# Fitting a nanobody to an acidic helix on a DUF1801 protein

The site on this bacterial DUF1801 domain-containing protein mixes exposed carboxylates with small hydrophobic patches and a few basic side chains. Covering the hydrophobic parts also takes water away from the charges beside them, so a binder must offer those charges new partners. The binder here is a 125-residue nanobody. All structures and binding effects described below are computed predictions, and none has been measured.

Target sequence: MVKETDTYYLNISEPNRCTLLALRDVILDLDETIIEFLKHKIPCFEYGGKVFCYLWIDKETNKPCILMQEGKKLNHLDLEKTKHKQIEIFRINPNEDLPIKKIISVLNTGLEFLKKE

Starting nanobody: QVQLQESGGGLVQPGGSLRLSCAASGFPFIVYAMSWVRQAPGEGREWVSYIRSGGFRKYYADSVKGRFTIARDNVKNTLYLLMDSLKSDDTAVYYCARIDQNTKGSQLLEGADVWGQGTQVTVSS

The two are predicted to dock like this:
């Protein structure tokens, strides 16, 4: 049975879909307890019942993004501030190779923060 | 309607190579993880390899690392297993299986919800 989150990805056009699916792969691989579901109509990933991050397409730029729920507390150099008090964003150019070292650095920083809570 | 069909098995000498294919139909292949599982005569099922839906993350059982390569073509809805340096111990029926992306790594056999019919690989001198 096709899950609600799977339908989200199926409705995204390339090249954004390929990038989002690769990011999904990386996020789910960080820890076997991470689960994916839709929240606010976009993919949400939780660790131990806590929101970890979201995948999102910024409608203004049409770029795939990782939204880090506790981004402000991470003080990570590669995260950009948003209007939200806590959420910071990593933007991805889908027409270039994924900056995987930076992506893993951001994701691991966020995951280690949640593990200490 | 939901179907996985393996092909490419056969008889090969030790040290030889084979490429297995698994054609998927009746479901949105691109959003599912996929795996290869094998079963030798008189034995239980042994997990061989796993690939996440995006094709970016791949995993192998220790017994096949460095010799087998899993790949997927999300345009053709096809899963592959490239087998090199085959040994007699690789003789088995090889199955492809569909796995939900939320399946835990410890549950890869139990988490498979669609199976193919299998293709026989025989490595014999």
């Amino acid at each position: 049975m096709v899950k609600e989150t799977d339908t989200y990805y199926l409705n995204i056009s390339e090249p954004n879909r390929c990038t989002l699916l690769a990011l999904r792969d990386v996020i789910l691989d960080l820890d076997e307890t991470i689960i994916e579901f839709l929240k606010h109509k976009i993919p949400c990933f939780e660790y131990g019942g806590k929101v970890f991050c979201y995948l999102w397409i910024d409608k203004e730029t049409n770029k795939p993004c990782i939204l880090m729920q506790e981004g402000k507390k991470l003080n990570h150099l590669d995260l950009e501030k948003t209007k939200h008090k806590q959420i910071e964003i990593f933007r991805i150019n889908p027409n270039e190779d994924l900056p995987i070292k930076k992506i893993i650095s951001v994701l691991n920083t966020g995951l280690e923060f949640l593990k200490k809570e | 309607q939901v179907q996985l069909q393996e092909s490419g098995g056969g008889l090969v000498q030790p040290g030889g190579s084979l490429r297995l294919s698994c054609a998927a139909s009746g479901f949105p292949f691109i959003v599912y993880a996929m795996s290869w599982v094998r079963q030798a005569p008189g034995e239980g099922r042994e997990w061989v390899s796993y690939i996440r839906s995006g094709g970016f993350r791949k995993y192998y059982a220790d017994s096949v690392k460095g010799r087998f390569t899993i790949a997927r073509d999300n345009v053709k809805n096809t899963l592959y297993l490239l087998m090199d340096s085959l040994k007699s111990d690789d003789t088995a029926v090889y199955y492809c299986a569909r796995i939900d992306q939320n399946t835990k790594g410890s549950q890869l056999l139990e988490g498979a919800d669609v199976w193919g019919q299998g293709t026989q690989v025989t490595v014999s001198s």

Numbering runs sequentially along each chain and follows no antibody scheme. Target residues are labelled as such, and all others belong to the nanobody. Each mutant is compared with the parent, meaning the best design so far, which is replaced only when a mutant scores above it.

At the start, the first binding loop, CDR1, lies near target V2 and L10. CDR2 runs along the helix bearing target D25 and D29, and CDR3 reaches target K3, R24 and L28.

## CDR2 and CDR3 around the acidic helix

R57S replaces an arginine that rests against target D25 and forms a salt bridge with target D29. The mutant scores above the starting design and becomes the parent. S57 hydrogen-bonds to target D29 and adds a backbone hydrogen bond to target D25. A short polar side chain probably lets the loop settle closer to the helix, which may be worth more than an exposed ion pair.

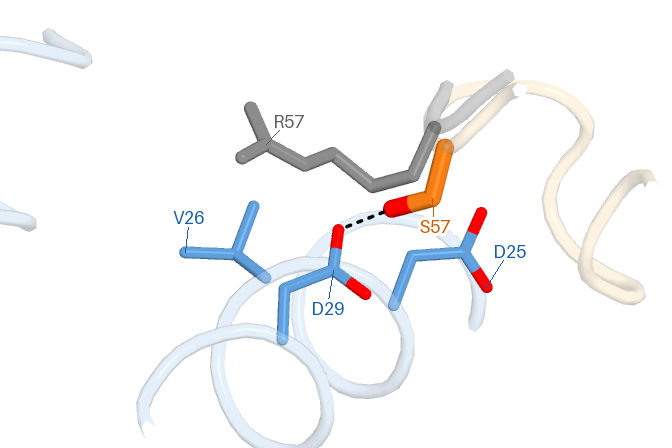
R57S with target D25, V26 and D29, showing the old side chain in gray, the new one in orange and target residues in blue. Dashes in these pictures mark polar contacts in a single prediction; the text goes by what most predictions agree on, which may be fewer bonds.

G54V and N102K alter a glycine whose backbone bonds to target D25 and an asparagine that only grazes target K3, L28 and E36. This pair scores below the parent. V54 meets target L21 and A22, while K102 stays peripheral. S53 gains hydrogen bonds to target D25, but the backbones of G55 and F56 lose theirs. The branched valine may distort the turn, although its effect is not isolated.

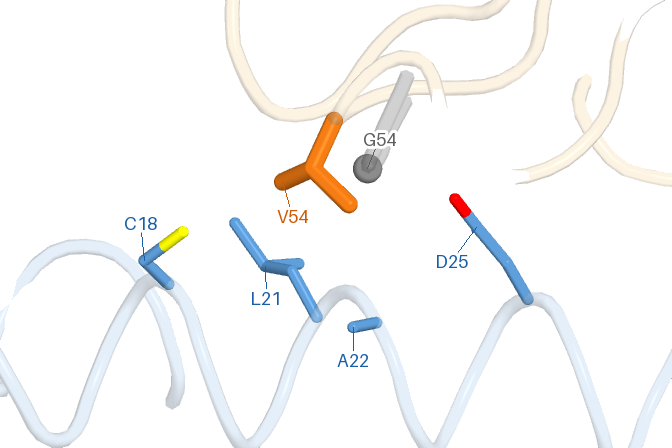
G54V with target C18, L21, A22 and D25.

R52F comes with Q101L. R52 lies across target D25 and L28 and, in this parent, forms a salt bridge with target D29; Q101 touches target R24 and L28. By the score, the mutant is far inferior. It cannot be placed reliably on the target, so its contacts are unknown. Taking a positive partner from an acidic surface is a plausible cause, but either substitution could contribute.

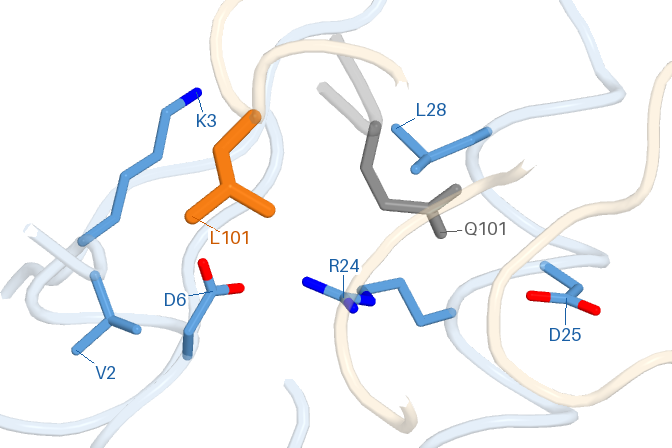
Q101L, laid onto the parent's pose, with target V2, K3, D6, R24, D25 and L28.

G105R puts a long cation in place of a glycine that just brushes target E32. The mutant scores about level with the parent and is not kept. R105 makes equally little contact, while N102 gains contact with target I35 and S57 loses its packing against target D25. Opposite charges can be near each other without forming a salt bridge.

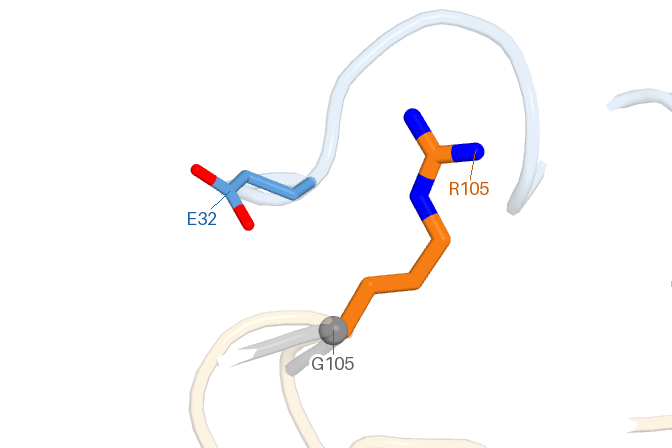
G105R with target E32.

S53Y and Q101Y replace a serine hydrogen-bonded to target R24 and the glutamine beside target R24 and L28. The result is inferior by the score. Y53 leans on target R24 and bonds through its backbone to target D25. Y101 lies against target K3 and hydrogen-bonds to target E36, while D100 loses its salt bridge to target K3. The rings seem to make their contacts at the expense of existing polar ones.

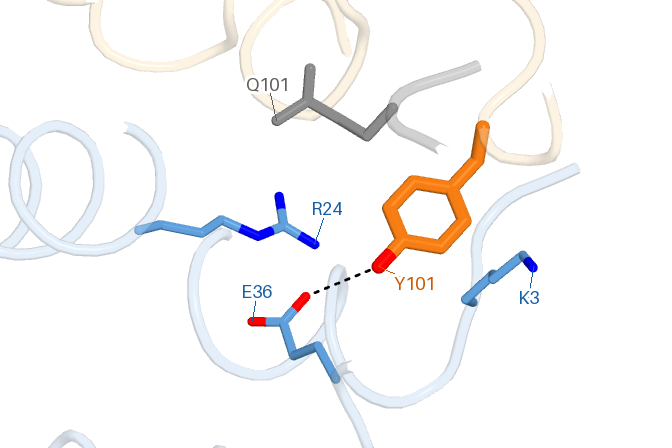
Q101Y with target K3, R24 and E36, the parent laid onto the mutant's pose.

## CDR1 and the neighbouring loops

In the mutant carrying P28V and K104Q, the old proline covers target V2 and L10, and the old lysine skims target E32. It scores far below the parent. V28 retains only target L10, and Q104 finds no lasting partner. Q101 gains a hydrogen bond to target D6, but the bridge from D100 to target K3 disappears. Proline's rigid ring may help shape CDR1 against the target's N-terminus, though the lost lysine charge could also matter.

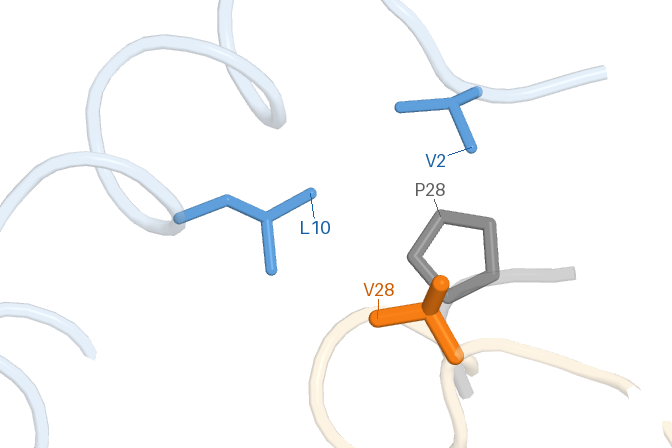
P28V with target V2 and L10.

S53Y and G54H enlarge adjacent residues that hydrogen-bond to target R24 and D25, respectively. This mutant also falls far below the parent in score, and no dependable binding geometry emerges. The likely explanation is crowding: a turn that presses its backbone against a helix has little room for two rings.

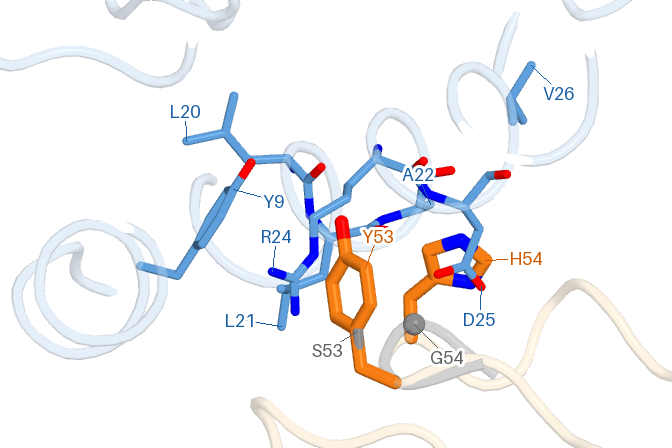
S53Y and G54H, laid onto the parent's pose, with target Y9, L20, L21, A22, R24, D25 and V26.

I30L moves the branch point of a side chain that touches target R17. The score is essentially unchanged, and I30 stays. L30 reaches target L10 as well as R17, suggesting that either aliphatic shape serves here.

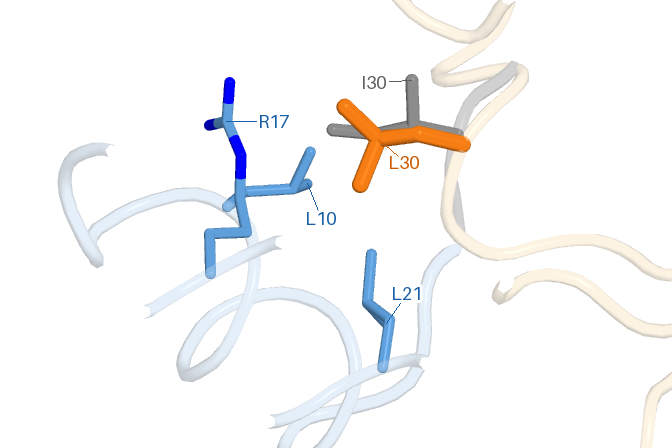
I30L with target L10, R17 and L21.

Y32R and R52N change a tyrosine resting on target V2 and the arginine spanning target D25, L28 and D29. The combination is far inferior by the score. R32 forms a salt bridge with target D6, and N52 touches target D25 and hydrogen-bonds to target D29. However, the nanobody shifts, parting P28 from target V2, I30 from target R17 and V31 from target L10. The new polar contacts apparently cannot make up for the disturbed fit.

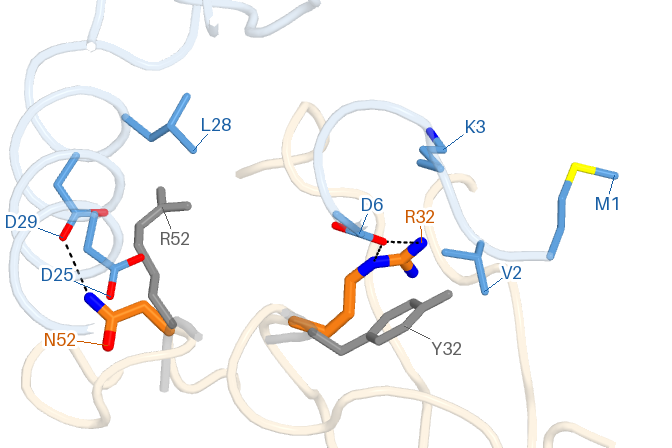
R52N and Y32R with target M1, V2, K3, D6, D25, L28 and D29.

## The CDR2 tip and the CDR3 rim

F56I and G105D replace a ring lying against target D25, V26 and I100 and the glycine near target E32. The mutant is superior by the score, and both substitutions pass into the parent. I56 sits against target A22 and D25 and keeps the backbone hydrogen bond to the latter, whereas D105 has no persistent contact. This points toward a better fit at position 56, but the pair does not establish it.

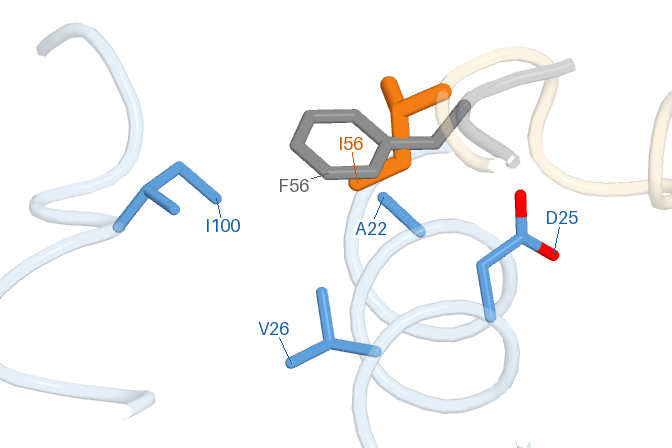
F56I with target A22, D25, V26 and I100.

N102S and D105R change two residues with no stable target contact in this parent. Together they score above it and are carried forward. S102 hydrogen-bonds to target K3, and R105 engages target E32 through a salt bridge and a backbone hydrogen bond. These links probably outweigh the new proximity of D100 to the like-charged target D6. Since G105R alone makes little difference in an earlier parent, arginine may need the altered surroundings, or the gain may come from S102 or from removing the aspartate.

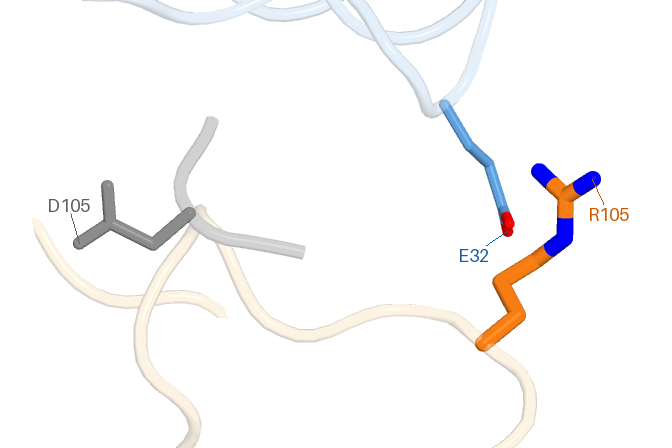
D105R with target E32, the parent laid onto the mutant's pose.

I56N and S57K act on the isoleucine beside target A22 and D25 and the serine hydrogen-bonded to target D25 and D29. The score drops below the parent's. N56 keeps the isoleucine's contacts, and K57 forms a salt bridge with target D29 but gives up the serine's hydrogen bonds to target D25. This agrees with R57S in suggesting that a long cation suits position 57 less well, though a polar residue at 56 may also cost something.

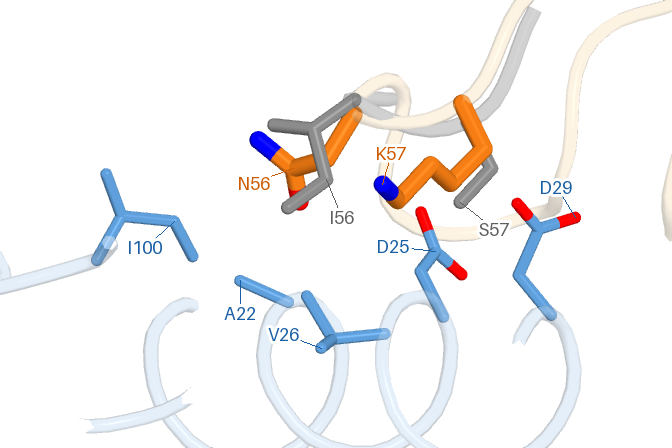
S57K and I56N with target A22, D25, V26, D29 and I100.

## The helix face and its flanks

R52Q and Y59H both alter partners of target D29, which the arginine holds by a salt bridge and the tyrosine by packing and a hydrogen bond. The mutant scores far below the parent. Q52 touches only target D25, and H59 keeps just the hydrogen bond. Farther away, D100 loses its bridge to target K3. Every mutant lacking R52 fares very poorly, which suggests that its reach and charge matter, although each carries a second substitution.

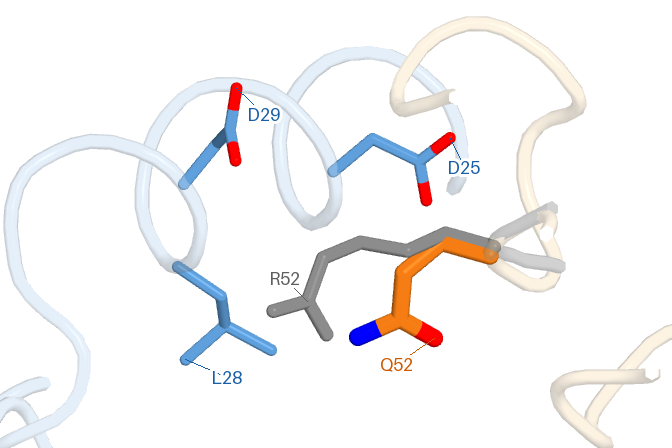
R52Q with target D25, L28 and D29.

I56H changes only the isoleucine that lies against target A22 and D25. It proves inferior by the score. H56 preserves the backbone hydrogen bond to target D25 but trades contact with target A22 for target V26. A polar ring is probably a poorer match than an aliphatic group for this largely hydrophobic patch.

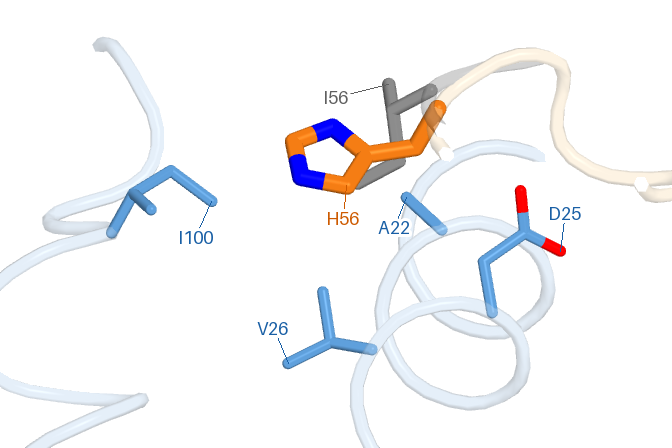
I56H with target A22, D25, V26 and I100.

V31L accompanies S57W. V31 touches target D6 and L10 and bonds through its backbone to target R24, while S57 links target D25 and D29. The pair scores far below the parent. L31 adds target L21 but loses the backbone bond, and W57 spreads over target A22, D25, V26, L98 and I100. The whole nanobody moves, separating P28 from target V2, I30 from target L10 and R52 from target L28. Accommodating the added bulk seems to pull the rest of the interface out of register.

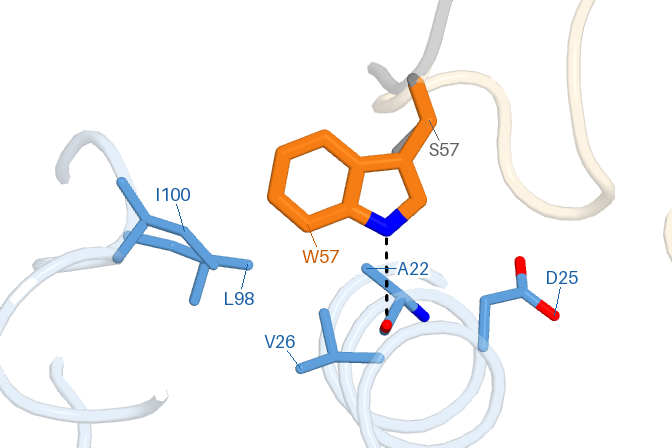
S57W with target A22, D25, V26, L98 and I100, the parent laid onto the mutant's pose.

G54S and I56F change two residues whose backbones bond to target D25, the isoleucine also touching target A22. The mutant roughly ties with the parent and is not adopted. S54 meets target L21 and A22 and adds a side-chain hydrogen bond to target D25, while F56 returns to target V26 and I100. S53 and Q101 gain bonds to target D25 as G55, F56 and S57 lose theirs. One network may be compensating for another, or the substitutions may have opposing effects.

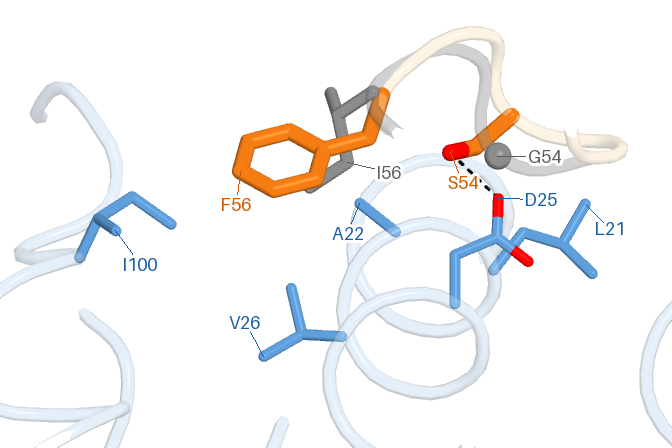
I56F and G54S with target L21, A22, D25, V26 and I100.

I30E introduces a carboxylate where isoleucine now contacts target L10, R17 and L21. It scores about the same, so the parent stands. E30 keeps those contacts and forms a salt bridge with target R17, but also approaches target E14. That repulsion and the cost of shedding water may cancel the attraction.

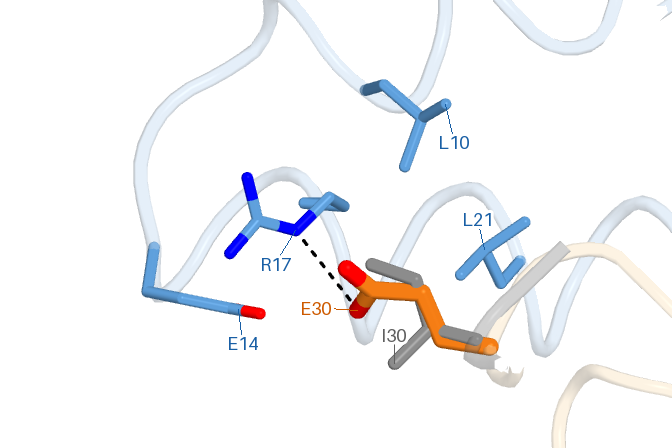
I30E with target L10, E14, R17 and L21.

## The interface as a whole

The best design is the mutant made with N102S and D105R. Relative to the start it carries F56I, R57S, N102S and G105R. It scores far above the start, and its interface is predicted with confidence.

Final nanobody: QVQLQESGGGLVQPGGSLRLSCAASGFPFIVYAMSWVRQAPGEGREWVSYIRSGGISKYYADSVKGRFTIARDNVKNTLYLLMDSLKSDDTAVYYCARIDQSTKRSQLLEGADVWGQGTQVTVSS

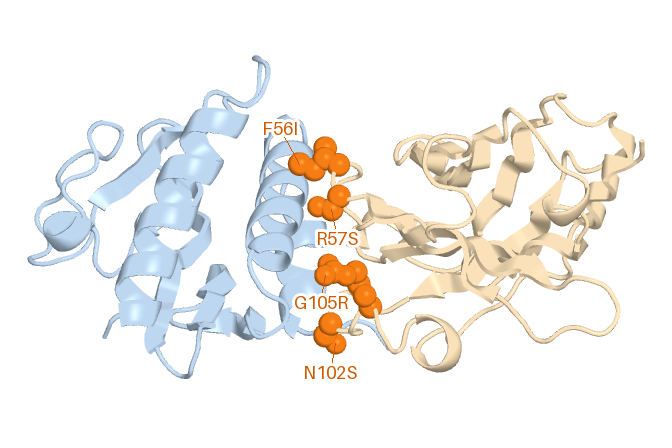
The final complex, with the target pale blue, the nanobody pale orange and side chains that differ from the start as orange spheres.

The predictions favor a binder that surrounds target D25 and D29 with close polar partners from CDR2. That means a long cation at 52, small residues at 53 to 55 that let the backbone approach, an aliphatic side chain at 56, serine at 57 and tyrosine at 59. Single substitutions support serine over arginine at 57 and isoleucine over histidine at 56; the other preferences are inferred from contacts and paired substitutions.

On the flanks, the predictions favor keeping compact P28 and V31 against target L10, D100 and S102 beside target K3, and R105 beside target E32. Position 30 is tolerant, accepting isoleucine, leucine or glutamate about equally. They argue against removing R52, placing rings at 53 or 54, and putting long or bulky side chains at 57. On this surface, an added salt bridge or a broader contact is not expected to help if it displaces the hydrogen bonds and packing already in place.